Interviewer: One residue stands out at this site, a target isoleucine that the starting binder meets with both a strand and a helix. The target is a calcium-binding protein from an unclassified Moorena, possibly a single domain of it, and the design is an 82-residue minibinder.

The target sequence is: MGNDTLFGGDGNDTLFGANPLAITPGLNEIDSLIGGSGGDLFVLGDANQAYYDDLGESDFAIITDLNLFEDRIQLHGNSAGYELQEETVILDSGDVVQGLGIYTIQESSGSNDLIGLIENSPIGLDLNDSVFEFV

The starting binder is: GVIVYEDGIPIAEISYPYRDGNYPYLIIKRLDPNYSPAFKDKEIAKTVFELLKSSKNVDEFMEKLKKFLESRGLKNIEVVEA

A model of the two together, with the target as the first chain:
């Protein structure tokens, strides 16, 4: 469960940012998901839970090559549970990733949890866009 | 984390979780996307993380960050622990 880079390649791929069978999927992970060509599904959550959504710990998936017209991002629940925020992340490697952060809203803590980062996100992307698939 | 103010306006929130004796990453959340583009500059962003890693404590980090940002042309920088 370390930090991983997953590359889908050609074709329509499903990329899991975290192990969905883990007790806390995504805990202590920063993973890069590269869909490649084709219509890809980036899975950041499932019907049971959001991945990377740990109270007090911040780990997330980076989507580096999102294509708004071909790809989708799977999220748990509904859009009301999330917010998007522009940000810059600097990794220990020295790599700098800029884009649109996907945060789960944390009502009890007052602080939202980052679960995903859309690198170089298109201007004006919001949670009503069809790229987001809520389950 | 810390909040960076420019001319009294909060422009960024900087978060830096600490795990196993190091900082695996640093997040700069832009609070006013139309006010200051300084944190869009990747070299400024890299330097912020290096300042954190070179600092003995948060007070030293805040002092270095203020001086660095002012040296890059930002005006009336205040850094507040959040």
């Amino acid at each position: 469960m370390g930090n991983d880079t997953l590359f889908g390649g050609d074709g329509n791929d499903t990329l899991f940012g975290a192990n969905p069978l883990a007790i806390t999927p995504g805990l202590n992970e920063i993973d890069s998901l590269i869909g490649g060509s084709g219509g890809d599904l980036f899975v950041l959550g499932d019907a049971n839970q959001a991945y990377y959504d740990d109270l007090g710990e911040s780990d997330f998936a980076i989507i580096t090559d999102l294509n708004l017209f071909e790809d989708r991002i799977q999220l748990h629940g509904n859009s009301a549970g999330y917010e998007l925020q522009e940000e810059t992340v600097i990794l220990d490697s020295g790599d700098v990733v800029q884009g649109l952060g996907i945060y789960t809203i944390q009502e009890s803590s007052g602080s939202n949890d980052l679960i995903g980062l859309i690198e170089n996100s298109p201007i004006g992307l919001d949670l009503n866009d069809s790229v987001f698939e809520f389950v | 984390g810390v909040i960076v103010y420019e001319d009294g306006i909060p422009i960024a929130e900087i978060s830096y979780p600490y795990r196993d004796g190091n900082y695996p990453y640093l997040i700069i959340k832009r609070l006013d996307p139309n006010y200051s583009p300084a944190f869009k500059d990747k070299e400024i962003a890299k330097t912020v993380f290096e300042l954190l890693k070179s600092s003995k404590n948060v007070d030293e980090f805040m002092e270095k960050l203020k001086k660095f940002l002012e040296s890059r042309g930002l005006k009336n920088i205040e850094v507040v622990e959040a």

How do they fit together?

Designer: That isoleucine is the target's I90. The binder's third strand pairs with the strand carrying it, while the binder's first helix lies over I90 and the target's V96. All the structures here are models, and every effect on binding is a computed estimate that no experiment has checked.

Interviewer: Taking that design as the baseline, what does R19L do in the binder's loop?

Designer: It gives a predicted loss. The arginine hydrogen-bonds to the target's N28 and forms a salt bridge with its D59. Leucine can do neither and only grazes N28 and S58, so this polar patch probably suits a charged partner better.

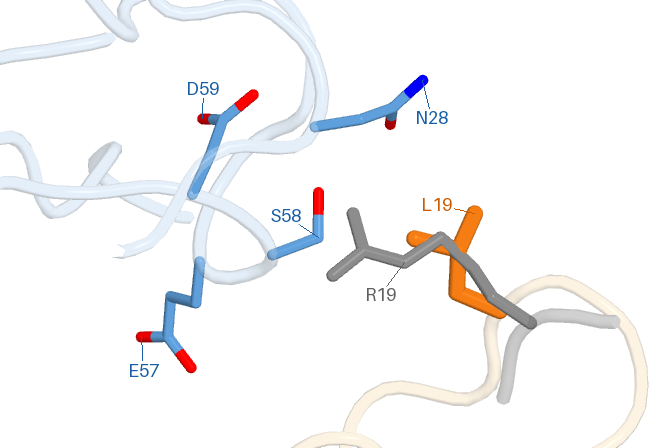
R19L beside target N28, S58 and D59, with the old side chain gray, the new one orange and target residues blue. Throughout, dashed lines are the polar contacts of just the one model drawn; the text follows the consensus of the predictions, so the two can differ.

Interviewer: What about P24T+I28Y, in a loop and the third strand?

Designer: The predicted loss is large. In the baseline, the backbones of binder P24 and I28 bond to those of target D92 and T88, and I28 rests against I90. The variant has no reliably modeled placement on the target. Losing proline's rigidity or crowding I90 with a ring could be responsible, but the two cannot be separated.

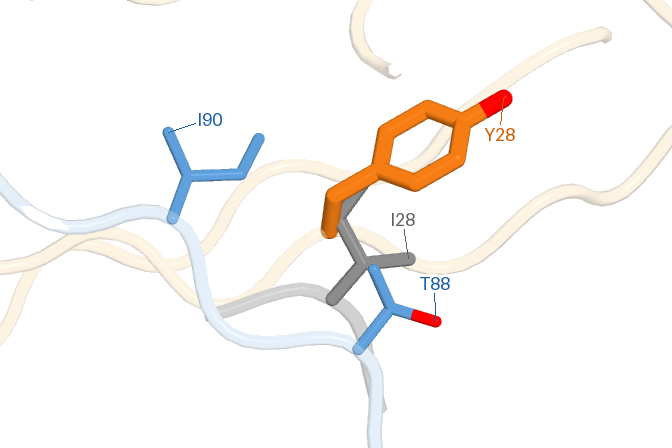
I28Y with target T88 and I90.

Interviewer: And L26Y, in the same strand?

Designer: That brings a large predicted loss. L26 pairs backbone to backbone with target I90, and with tyrosine the binding arrangement becomes uncertain. A backbone bond needs no particular side chain, so my inference is that the ring fits poorly beside the paired strands.

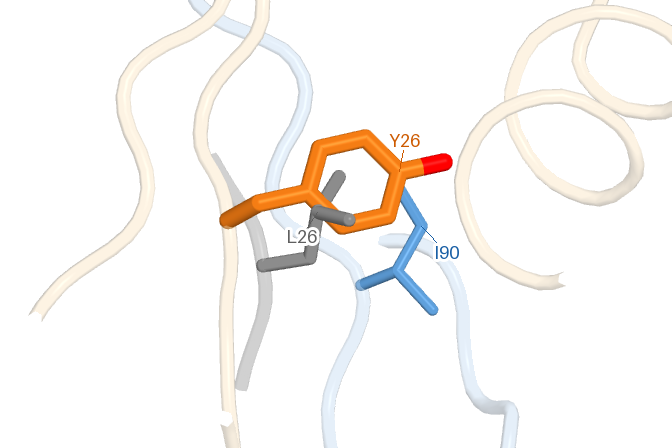
L26Y next to target I90.

Interviewer: How does K29E, a charge reversal along that strand, fare?

Designer: It comes out as a predicted loss. The lysine lies against target Q85 and Y103. Glutamate keeps Q85 but leaves Y103 and sits close to the target's E87, where like charges presumably repel. Binder I27 also loses touch with target V89, as does binder K46 with V96.

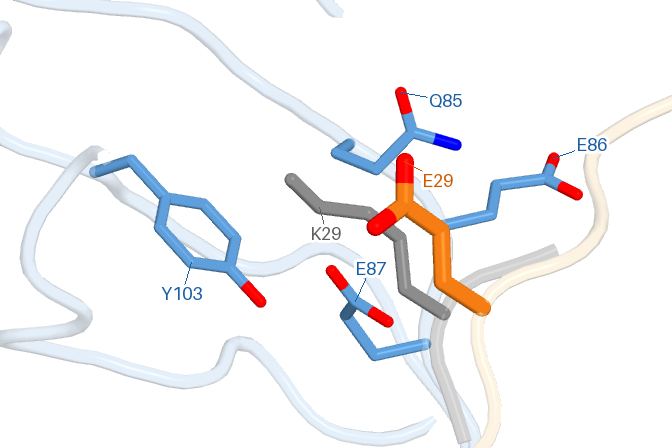
K29E among target Q85, E87 and Y103.

Interviewer: What happens with K42S+K46R in the helix?

Designer: The pair gives a predicted gain and becomes the baseline. Both lysines touch target V96, and K42 also reaches Q98. Serine keeps only V96, while arginine keeps V96 and adds a hydrogen bond to the backbone of target G94. Elsewhere, binder R30 gains bonds to the target's E87 backbone and T88, though binder F49 loses its contact with L91. The added bonds may explain the gain, but neither mutation can be credited alone.

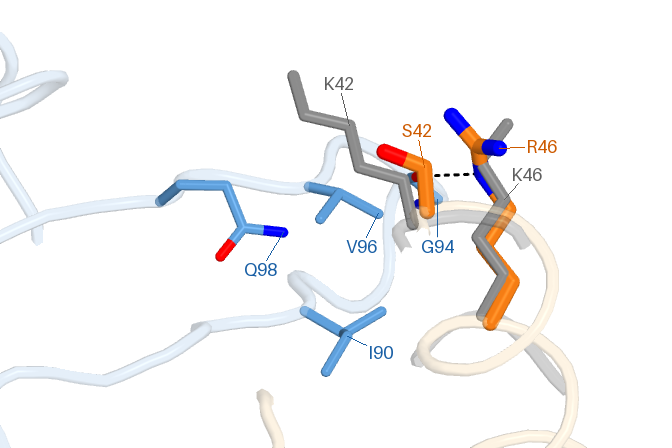
K42S+K46R near target G94, V96 and Q98.

Interviewer: On that baseline, what is the effect of I27A+K29E?

Designer: A large predicted loss. Binder I27 sits against target E87 and V89, which alanine hardly reaches. Glutamate at 29 keeps the lysine's contacts with Q85 and Y103 but lies near another target acid, E83. Thinner packing and repulsion probably both count, although the alanine's share is not isolated.

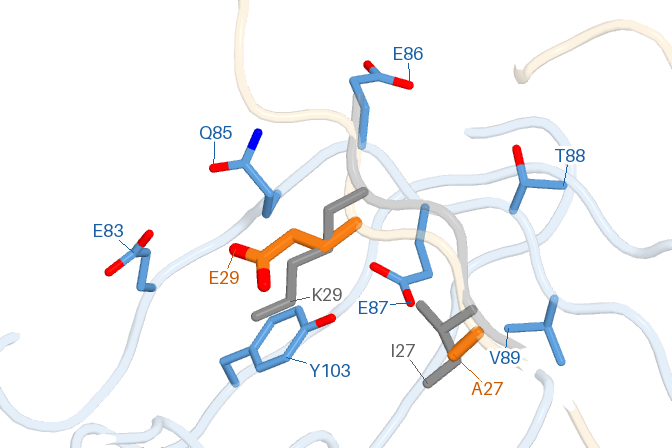
I27A+K29E with target E83, Q85, E87, V89 and Y103.

Interviewer: And I27L by itself?

Designer: There is a predicted loss. Leucine keeps the contact with target E87 but gives up V89. Binder Y25 picks up V89 while losing its hydrogen bond to the target's S58 backbone. The two side chains are the same size, so shape seems to matter: isoleucine branches nearer the backbone and may fit this spot better.

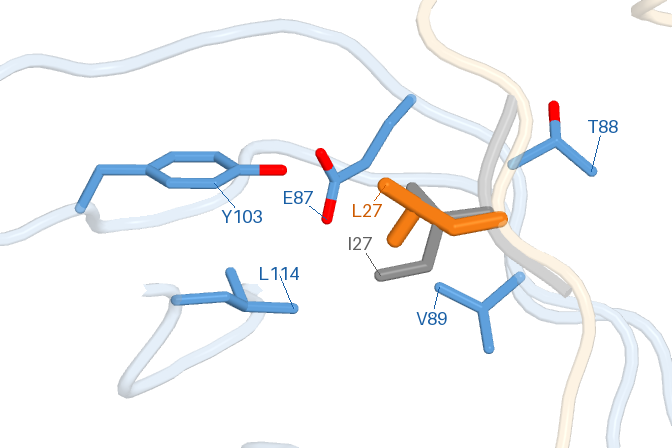
I27L beside target E87 and V89.

Interviewer: What does Y25H do near the start of that strand?

Designer: It yields a predicted gain, and the baseline takes it on. Tyrosine lies against the target's I30, S58, F60 and L91 and hydrogen-bonds to the S58 backbone. Histidine keeps all those neighbors, adds V89 and bonds to the backbone of target E57 instead. Binder P17 now touches E57 too. The smaller ring seems to settle better into this largely hydrophobic patch while still offering a polar atom at its rim.

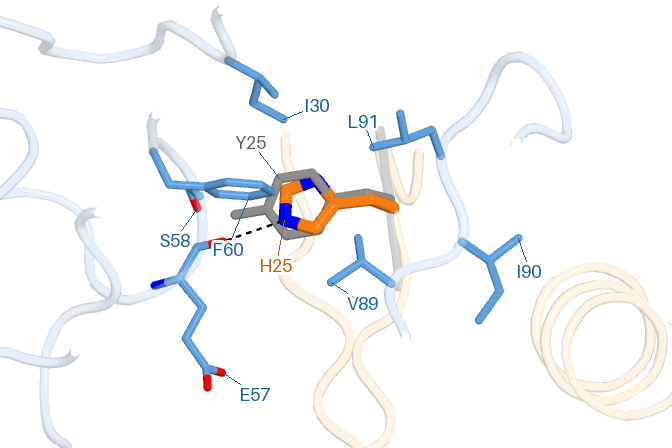
Y25H among target I30, E57, S58, F60, V89 and L91.

Interviewer: How about L26F+R46Y, in the strand and the helix?

Designer: Together they cause a large predicted loss. Phenylalanine keeps both the backbone bond and the packing that leucine has with target I90. Tyrosine at 46 merely touches target G94, giving up arginine's hydrogen bond there and its contact with V96. The visible damage is at 46, but given L26Y, the ring at 26 may also contribute in a way the contacts do not show.

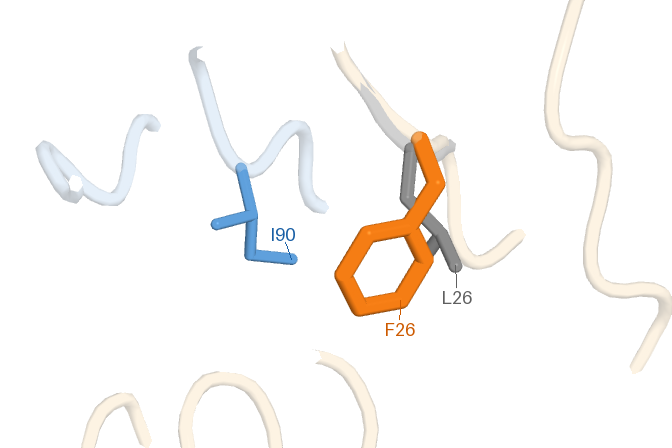
L26F against target I90.

Interviewer: What comes of R30N, farther along the binder's strand?

Designer: A predicted gain, so it joins the baseline. Arginine forms a salt bridge with target E86, touches E87 and hydrogen-bonds to T88 and Q98. Asparagine keeps the backbone bonds to Q85 and E86, and its side chain contacts narrow to E86, with which it hydrogen-bonds. Meanwhile binder K40 forms a salt bridge with E86. Perhaps the shorter residue makes room for that lysine, so the acid still has a positive partner.

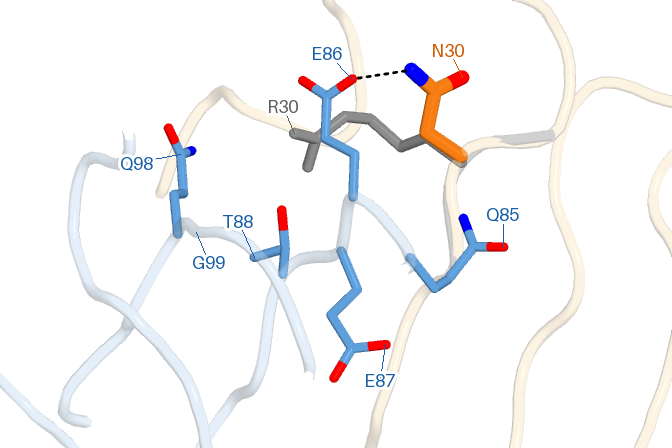
R30N with target Q85, E86, T88 and Q98.

Interviewer: And I27Y+S42P, with that asparagine in place?

Designer: The result is a large predicted loss, with no dependable model of the complex. In the baseline, binder I27 fits against target E57, E87 and V89, and binder S42 touches V96. Tyrosine may be too bulky for the first spot, and proline may disturb the helix at the second. Either could be enough.

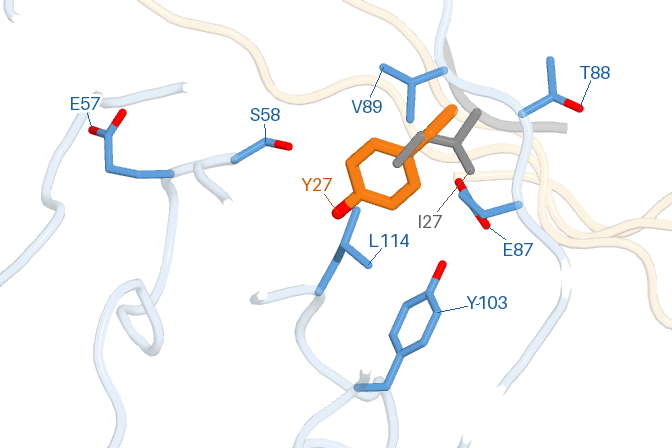
I27Y near target E57, E87 and V89.

Interviewer: What does A45M do in the helix?

Designer: It leads to a predicted loss. Alanine touches only target I90, whereas methionine reaches T88, V89 and V96 as well. But binder I28 loses its packing on I90, and binder R46 loses both G94 and V96. The longer side chain appears to make its own contacts by displacing those of its neighbors.

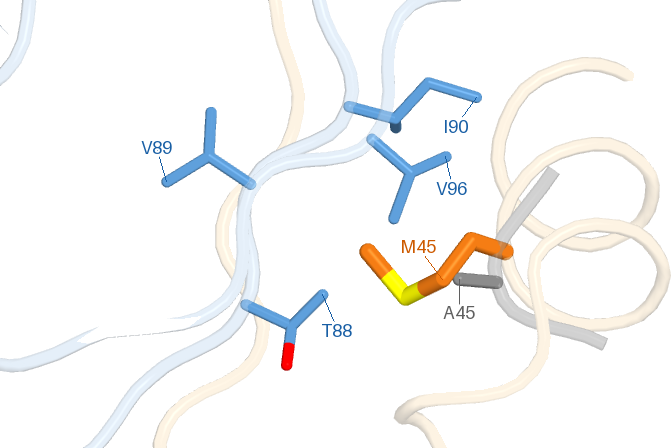
A45M among target T88, V89, I90 and V96.

Interviewer: What about N30D?

Designer: The predicted loss is large, and the binder no longer has a well-defined position. Asparagine can donate a hydrogen bond to target E86. Aspartate has nearly the same shape, but its side chain cannot donate and would put a negative charge beside that acid, which is the likely trouble.

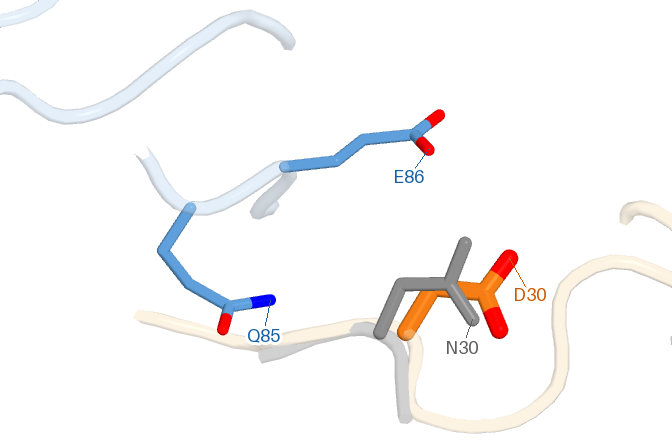
N30D laid onto the earlier design's pose, beside target Q85 and E86.

Interviewer: How does I28L compare with the baseline?

Designer: It shows a predicted loss. Leucine keeps isoleucine's backbone bond to target T88 and its packing against I90, so the contacts do not explain the difference. Isoleucine's general preference for strands is one possibility.

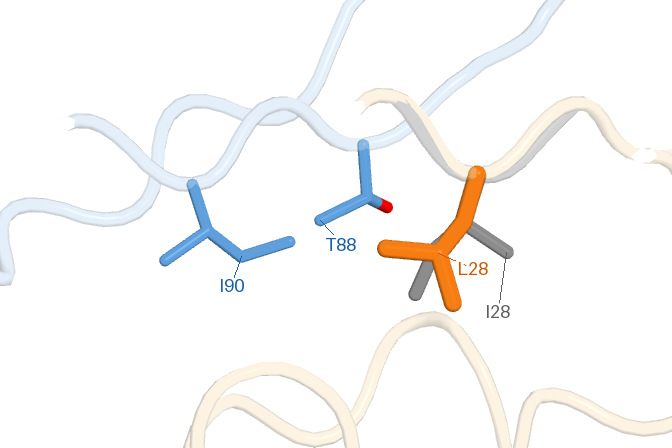
I28L with target T88 and I90.

Interviewer: And N30D+R46E?

Designer: That pair produces a large predicted loss and no trustworthy binding arrangement. Aspartate again replaces the hydrogen-bond donor facing target E86, and glutamate replaces the arginine that bonds to the G94 backbone and touches V96. Since N30D alone already has this effect, the variant says little about R46E.

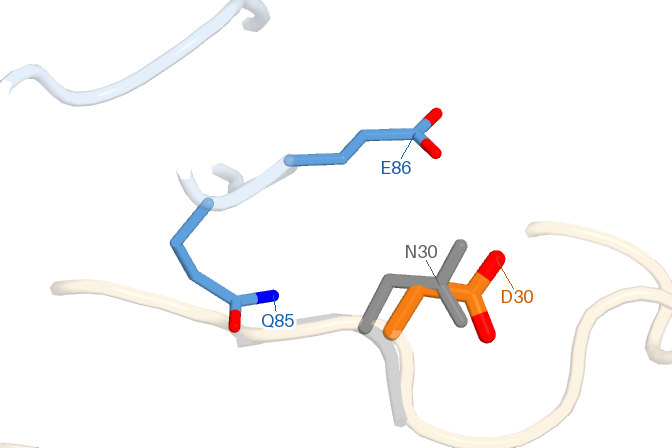
N30D laid onto the earlier design's pose, near target Q85 and E86.

Interviewer: What is the effect of H25G+I28T?

Designer: A large predicted loss, with the binder's placement unresolved. Glycine removes the ring that lies against target I30, F60, V89 and L91, and it makes the strand more flexible. Threonine keeps isoleucine's branching but offers target I90 a smaller, more polar surface. Both plausibly weaken the packing, though their shares are unknown.

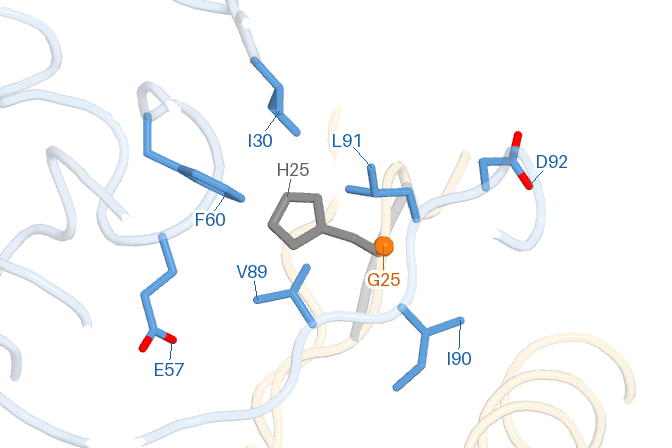
H25G with target I30, F60, V89 and L91.

Interviewer: Which design comes out best overall?

Designer: The one carrying Y25H+R30N+K42S+K46R. It shows a large predicted gain over the start, and its interface is modeled with confidence.

Its sequence is: GVIVYEDGIPIAEISYPYRDGNYPHLIIKNLDPNYSPAFKDSEIARTVFELLKSSKNVDEFMEKLKKFLESRGLKNIEVVEA

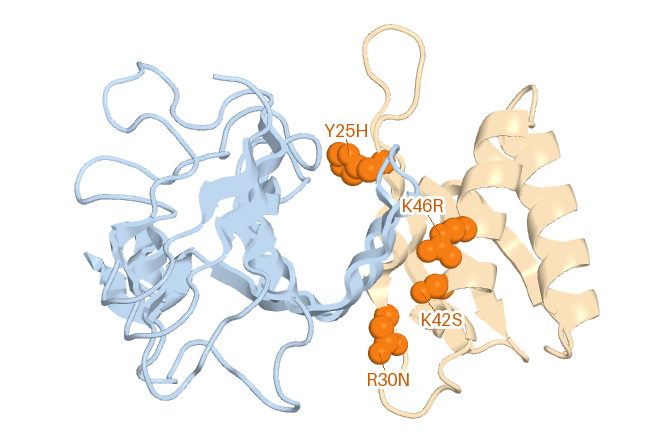
The whole final complex, with the target pale blue, the binder pale orange and the side chains that differ from the start as orange spheres.

Interviewer: So what does this target want from a binder?

Designer: The predictions favor a strand paired with the target's own, through backbone bonds from binder positions 24, 26, 28 and 30 to target D92, I90, T88 and E86. Along it, they favor leucine at 26, isoleucines at 27 and 28, and a compact ring, histidine, at 25 against the patch around target F60 and L91. In the helix, a small A45 shares target I90 with binder I28 and F49, and serine at 42 together with arginine at 46 suits the surface at target V96 and G94.

Around that core, the target's acids are best met by positive charges or hydrogen-bond donors. In the final model, binder K29 pairs with target E57, binder N30 and K40 engage E86, and binder R19 bonds to the target's polar N28. The predictions argue against acids at 29 or 30, a hydrophobic replacement at 19, added bulk at 26 or 45, and even the swap from isoleucine to leucine at 27 or 28.